# Substitutions in a minibinder against a molybdenum-pterin binding protein

The target is a bacterial molybdenum-pterin binding domain-containing protein.

Target sequence: MKISARNQFPGKIKFIRTGAVNDEIVISISPDQDIVAIITESSTQNLRLTEGAEVFALIKASSIVMATDVDGLVFSARNQLTGTITEVSKGAVNSEVVMDAGNNVKISAVVTNTSFDNLGLATGVKATAIFKASSVIVAAKA

Starting binder sequence: SLAEQEEFLENNISDGQDIIAGLRQQKAEETSAMRRREVRELIRMLMRALRVFQADLAEVRRRAAQ

In silico complex, binder last:
């Protein structure tokens, strides 16, 4: 399993919220799931990103935080996808988990073995994948 | 601010380089010619994005030095 390359989400830009310095890019990756990216305004223009553009949202598995039992909690990170753990692979130092978030969206995360154990991650467990918009890389077809 | 723009671009470049390394490993291990081609195209798309980020970073640094 290729950890850093696992989260490759094809999608379409739903809208772009232009800021003074940075743009917020909302990418629809399924009928009911979006990923938010933040990139500089100049990068938006130079990549020619527009509403409706077909893109990939790319996130390192090590940039994803896994959480359980998040009832009523609010996180500052813009991206939160909830699902069920379907694969686990415990290594010597770190563990790899795959979460099915529905609509054929699968999230891969790398967590420390301490976090894996403390969170009780196992197949069938409900979990939430949390990641910052600034950790999302947007790649577009020319 | 220019300092914020520099940090965002540096992080995007670093993260993108890490993802490319993983994609190259994925391509080398892929046994399907179709899937290898798909990974190669994604690498090309990400390489293009990195060149844009690197050019933008150079411009931000040039402005910060003035």
């Amino acid at each position: 399993m290729k950890i850093s390359a696992r989260n490759q989400f094809p999608g379409k830009i739903k809208f772009i919220r232009t800021g003074a310095v940075n743009d917020e890019i909302v990418i629809s990756i399924s009928p009911d799931q979006d990923i938010v990216a933040i990139i500089t305004e100049s990068s938006t223009q130079n990549l020619r990103l527009t509403e409706g553009a077909e893109v990939f949202a790319l996130i390192k598995a090590s940039s994803i935080v896994m959480a359980t039992d998040v009832d009523g909690l609010v996180f500052s990170a813009r991206n939160q996808l909830t699902g069920t753990i379907t694969e686990v692979s415990k290594g010597a130092v770190n563990s790899e988990v795959v979460m099915d978030a529905g609509n054929n969206v699968k999230i891969s995360a790398v967590v420390t073995n301490t976090s894996f154990d403390n969170l009780g991650l196992a197949t069938g467990v409900k979990a939430t994948a949390i990641f910052k918009a600034s950790s999302v890389i947007v790649a577009a077809k020319a | 601010s220019l300092a914020e723009q520099e940090e965002f671009l540096e992080n995007n470049i670093s993260d993108g380089q890490d993802i490319i390394a993983g994609l190259r490993q994925q391509k080398a291990e892929e046994t399907s010619a179709m899937r290898r081609r798909e990974v190669r195209e994604l690498i090309r798309m990400l390489m293009r994005a990195l060149r844009v980020f690197q050019a933008d970073l150079a411009e931000v640094r040039r402005r910060a030095a003035q």

Every structure and binding outcome described here comes from computation rather than experiment.

Round 1. The binding prediction for L to I at position 42, in the binder's second helix, is essentially no change. Leucine rests against target Q8, F56 and L58. Isoleucine keeps the two hydrophobic partners but loses Q8, while binder I19 picks up target I59. An aliphatic side chain of the same size apparently serves about as well. The starting sequence remains the best design so far.

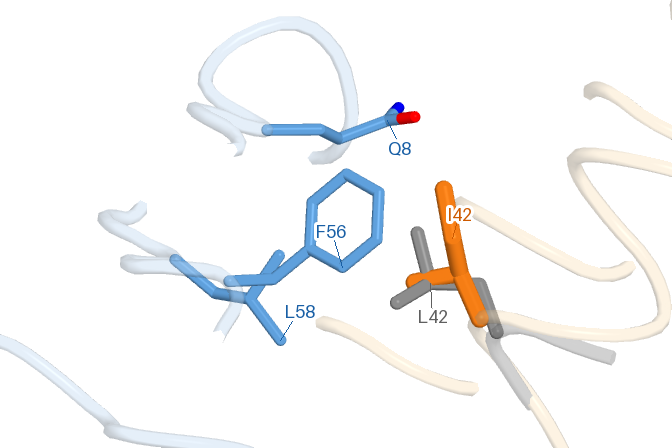
L to I at position 42, with the old side chain in gray, the new one in orange, and target Q8, F56 and L58 in blue. The close-ups each come from a single predicted structure, whose polar contacts are dashed; the text counts only contacts that most of the models share.

Round 2. If you change S to I at position 1, at the binder's amino terminus, predicted binding stays about level. Serine only grazes target V21, whereas isoleucine packs against it. A hydrophobic contact at a potentially mobile chain end may be worth little, and S1 stays.

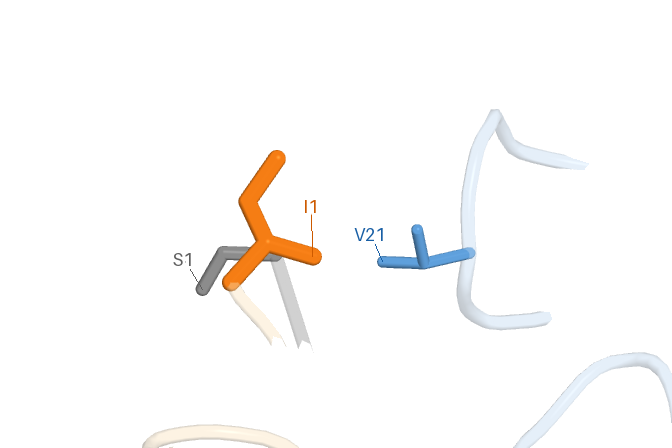
S to I at position 1, beside target V21.

Round 3. The predicted effect of F to L at position 8, in the first helix, is improved target engagement. Phenylalanine lies against target N22 and I38, while leucine meets I39 and S134 instead. The smaller, more flexible side chain may fit this surface more comfortably than a rigid ring. L8 is carried forward in the new best design so far.

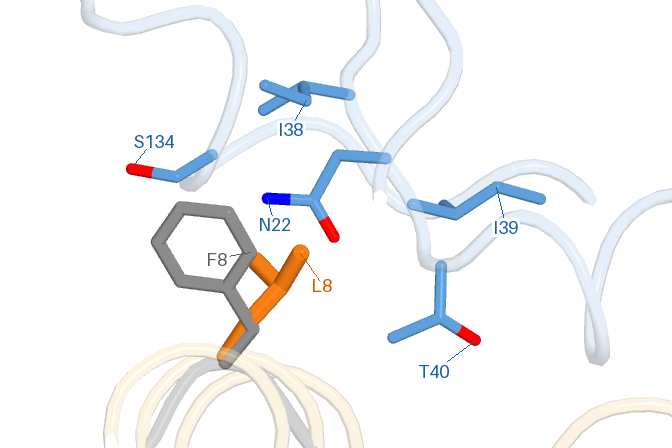
F to L at position 8, with target N22, I38, I39, T40 and S134.

Round 4. The binding prediction for L to Q at position 42 is a large loss. Glutamine gives up leucine's contact with target L58 and scarcely reaches Q8 and F56. Binder L46 also loses target L58, and binder Q26 loses its hydrogen bond to target Q8. A polar amide seems poorly suited to this largely hydrophobic patch, and L42 is kept.

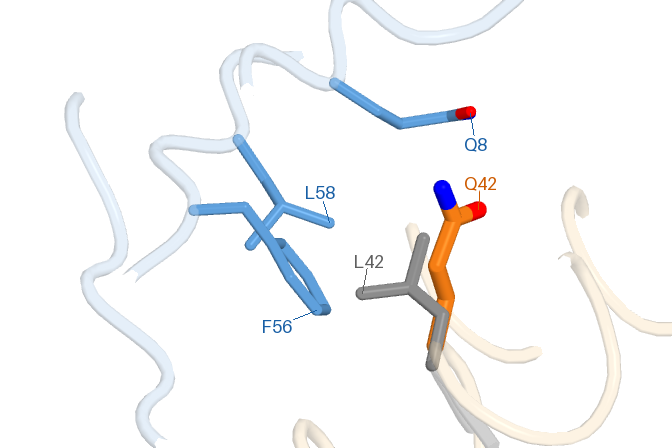
L to Q at position 42, with target Q8, F56 and L58.

Round 5. If you change E to A at position 7, in the first helix, predicted binding hardly moves. Neither residue makes a lasting contact with the target. Elsewhere, binder N11 gains a hydrogen bond to the backbone of target S134, binder Q26 meets target M1, and the positive charges of binder R48 and target R48 separate. These shifts bring no clear benefit, and E7 stays.

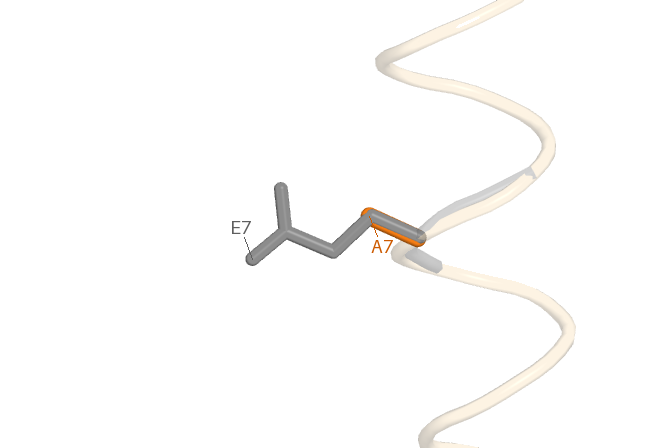
E to A at position 7, with no target residue near enough to show.

Round 6. The predicted effect of L to E at position 42 is far weaker engagement than in the best design so far. Glutamate loses target F56 and L58 and only brushes Q8. Binder Q26 no longer hydrogen bonds to target Q8, and binder M45 loses target A139 and A140, although binder A49 picks up A139. The likely problem is lost hydrophobic packing, since a carboxylate is costly to bury. L42 is retained.

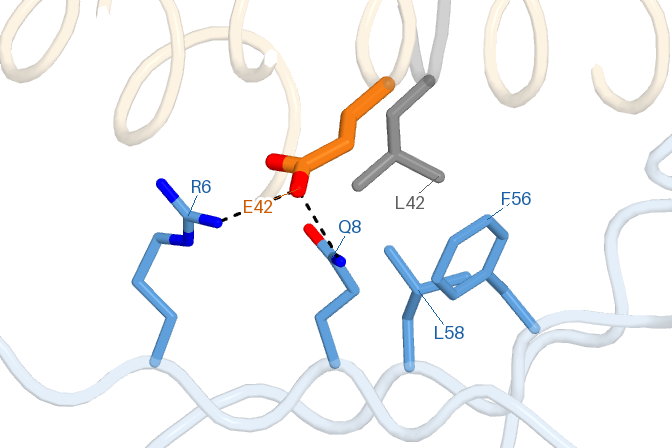
L to E at position 42, with target R6, Q8, F56 and L58.

Round 7. The binding prediction for D to E at position 18, in the first helix, is no appreciable change. Both acids lie against target K60 and form a salt bridge with it. The flexible lysine presumably accommodates the extra methylene group. D18 stays.

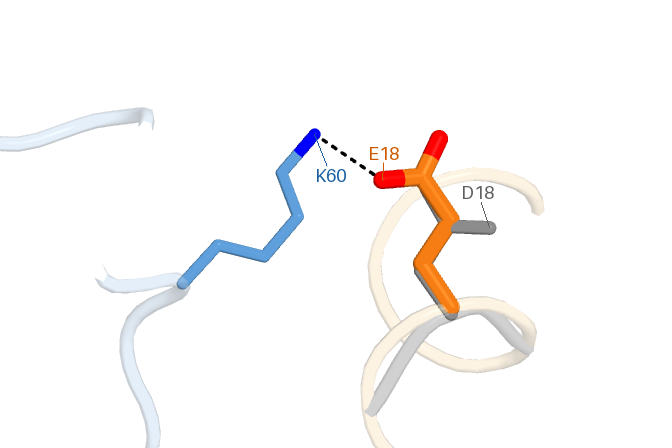
D to E at position 18, beside target K60.

Round 8. If you change V to T at position 39, in the second helix, predicted binding stays put. The substitution exchanges a methyl group for a hydroxyl with little change in shape. Neither side chain consistently touches the target, which probably explains the tolerance. V39 is kept.

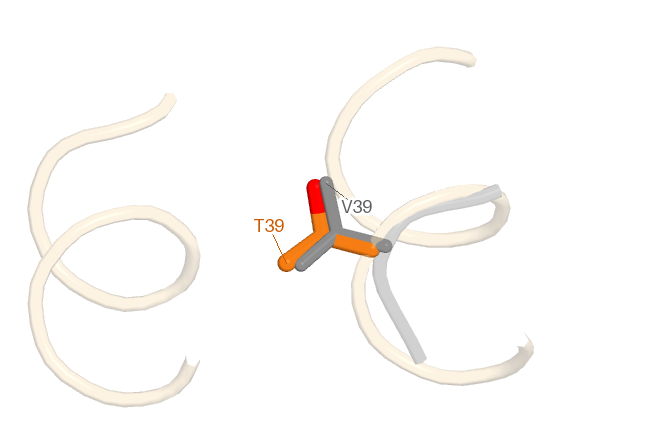
V to T at position 39, with no target residue near enough to show.

Round 9. With V to I at position 52, in the second helix, predicted engagement is comparable to that of the best design so far. Both branched side chains sit against target N46 and L47. The added carbon finds no new partner and appears to offer little, so V52 stays.

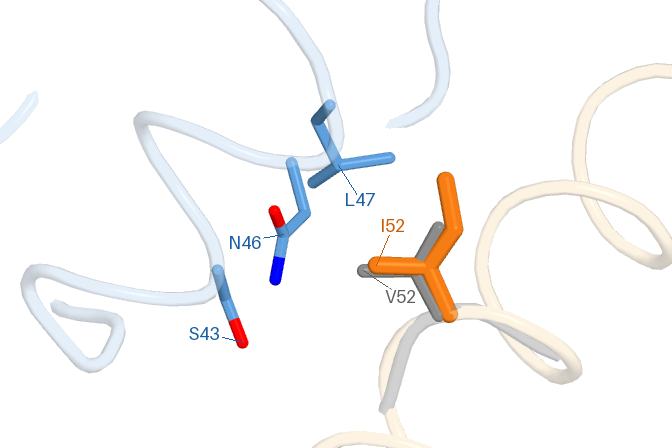
V to I at position 52, with target S43, N46 and L47.

Round 10. The binding prediction for N to Y at position 12, in the first helix, is a loss. Asparagine contacts target I137. Tyrosine instead lies against target I39 and S134 and hydrogen bonds to the backbone of I38. The backbone of binder D18 gains a hydrogen bond to target S4, but binder D15 loses I137. The bulky ring may shift the helix away from I137 at a cost the new bonds do not repay. N12 is kept.

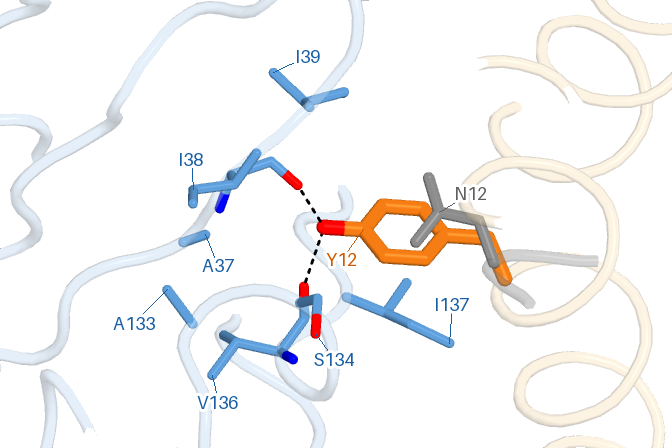
N to Y at position 12, among target residues including I38, I39, S134 and I137.

Round 11. If you change L to F at position 42, predicted binding falls sharply. Phenylalanine touches target Q8, F56 and L58 just as leucine does, so its own contacts do not explain the drop. Elsewhere, binder A49 gains target A139, the two R48 side chains separate, and binder Q26 loses its hydrogen bond to target Q8. Together with rounds 1, 4 and 6, this suggests that the site needs both hydrophobic character and roughly the size of leucine. L42 stays.

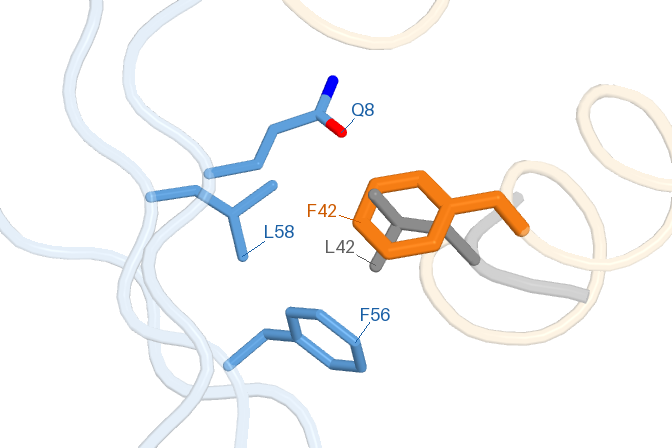
L to F at position 42, with target Q8, F56 and L58.

Round 12. The predicted effect of D to S at position 56, in the second helix, is negligible. Aspartate rests against target S42 and hydrogen bonds to N46 and to both the side chain and backbone of S43. Serine hydrogen bonds to S42 instead, while binder R48 leaves target R48 and meets A142. The original bonds may add little because water competes for the same groups. D56 is retained.

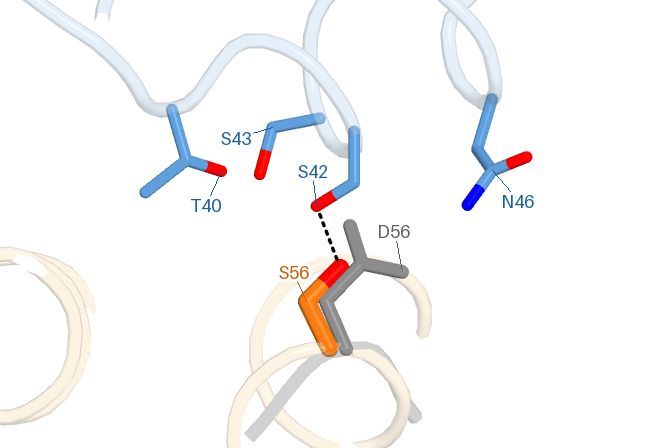
D to S at position 56, with target T40, S42, S43 and N46.

Round 13. The binding prediction for D to S at position 15, in the first helix, is a loss. Serine preserves the contact with target I137 but gives up both the packing and the salt bridge with K60. That charge pair appears to matter even with binder D18 still beside the same lysine. D15 is kept.

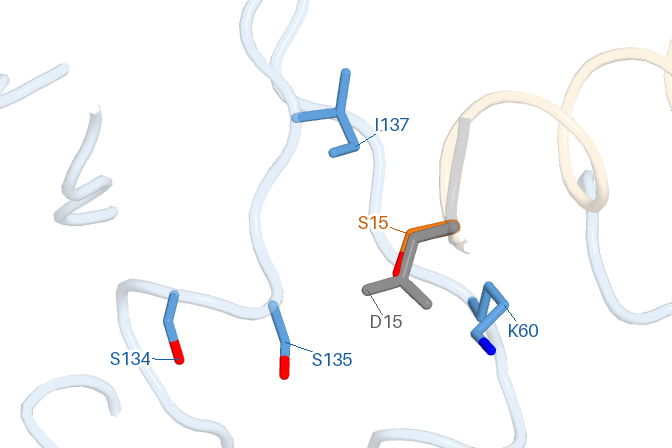
D to S at position 15, with target K60, S134, S135 and I137.

Round 14. If you change L to N at position 23, in the first helix, predicted binding is about the same. Leucine leans on target Q8, whereas asparagine hydrogen bonds to it. Binder Q26 switches its hydrogen bond from target Q8 to R6, and the backbone of binder G22 also bonds to R6. One polar arrangement seems to stand in for another. L23 stays.

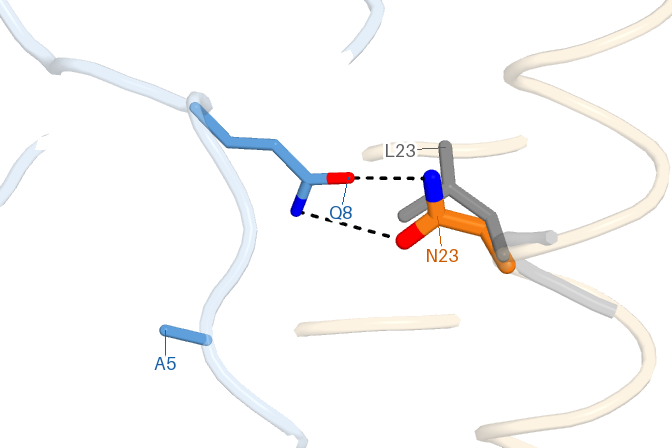
L to N at position 23, with target A5 and Q8.

Round 15. With D to Q at position 56, predicted engagement is close to that of the best design so far. Glutamine still touches target S42 but lacks aspartate's hydrogen bonds to S43 and N46. Elsewhere, binder N12 and E29 gain hydrogen bonds to the target backbone at S134 and M1, respectively, and binder Q26 meets M1. These gains may compensate, or, as round 12 suggests, aspartate's bonds may contribute little. D56 stays.

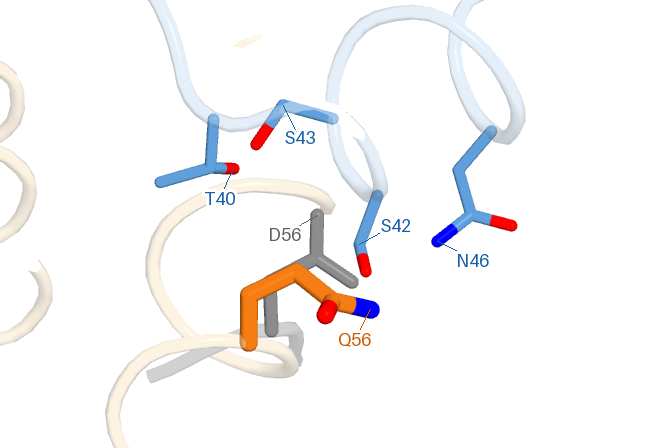
D to Q at position 56, with target T40, S42, S43 and N46.

Round 16. The binding prediction for I to L at position 20, in the first helix, is a gain. Neither residue has a stable contact with the target, and the only new interaction is binder Q26 lying against target R6. The contacts leave the gain largely unexplained, though leucine's greater helix propensity or altered packing within the binder could contribute. L20 is carried forward.

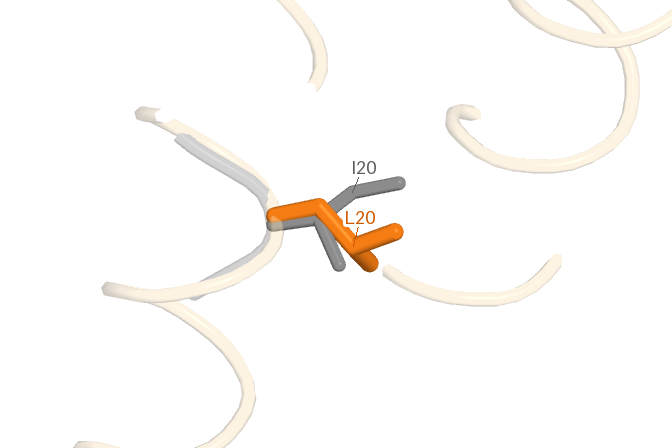
I to L at position 20, with no target residue near enough to show.

The best design overall combines F to L at position 8 with I to L at position 20. It is predicted to bind far better than the starting sequence, and its interface is modelled with confidence.

Final binder sequence: SLAEQEELLENNISDGQDILAGLRQQKAEETSAMRRREVRELIRMLMRALRVFQADLAEVRRRAAQ

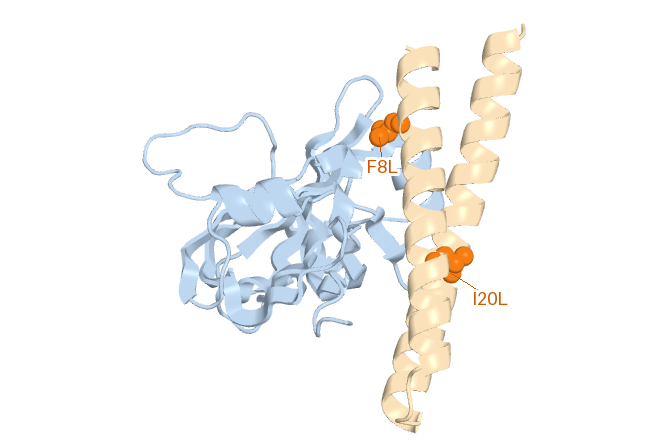
The final complex, with the target in pale blue, the binder in pale orange, and the substituted side chains L8 and L20 as orange spheres.

Against this target, the predictions favor a medium-sized aliphatic residue, leucine or isoleucine, at binder position 42 to cover target F56 and L58. In the first helix, they favor aspartate at 15 to pair with target K60, asparagine over tyrosine at 12 beside target I137, and leucine over phenylalanine at 8 near target I39 and S134. Leucine is also preferred to isoleucine at 20, away from direct contact. Binder I19, M45, L46 and F53 supply further hydrophobic packing in the model, although no round tests them.

The predictions leave room for either acid at binder position 18, leucine or asparagine at 23, valine or isoleucine at 52, and several polar residues at 56, and they are indifferent to the substitutions tried at 1, 7 and 39. They argue against removing the charge at 15, placing a bulky ring at 8 or 12, and above all putting a polar, charged or aromatic side chain at 42.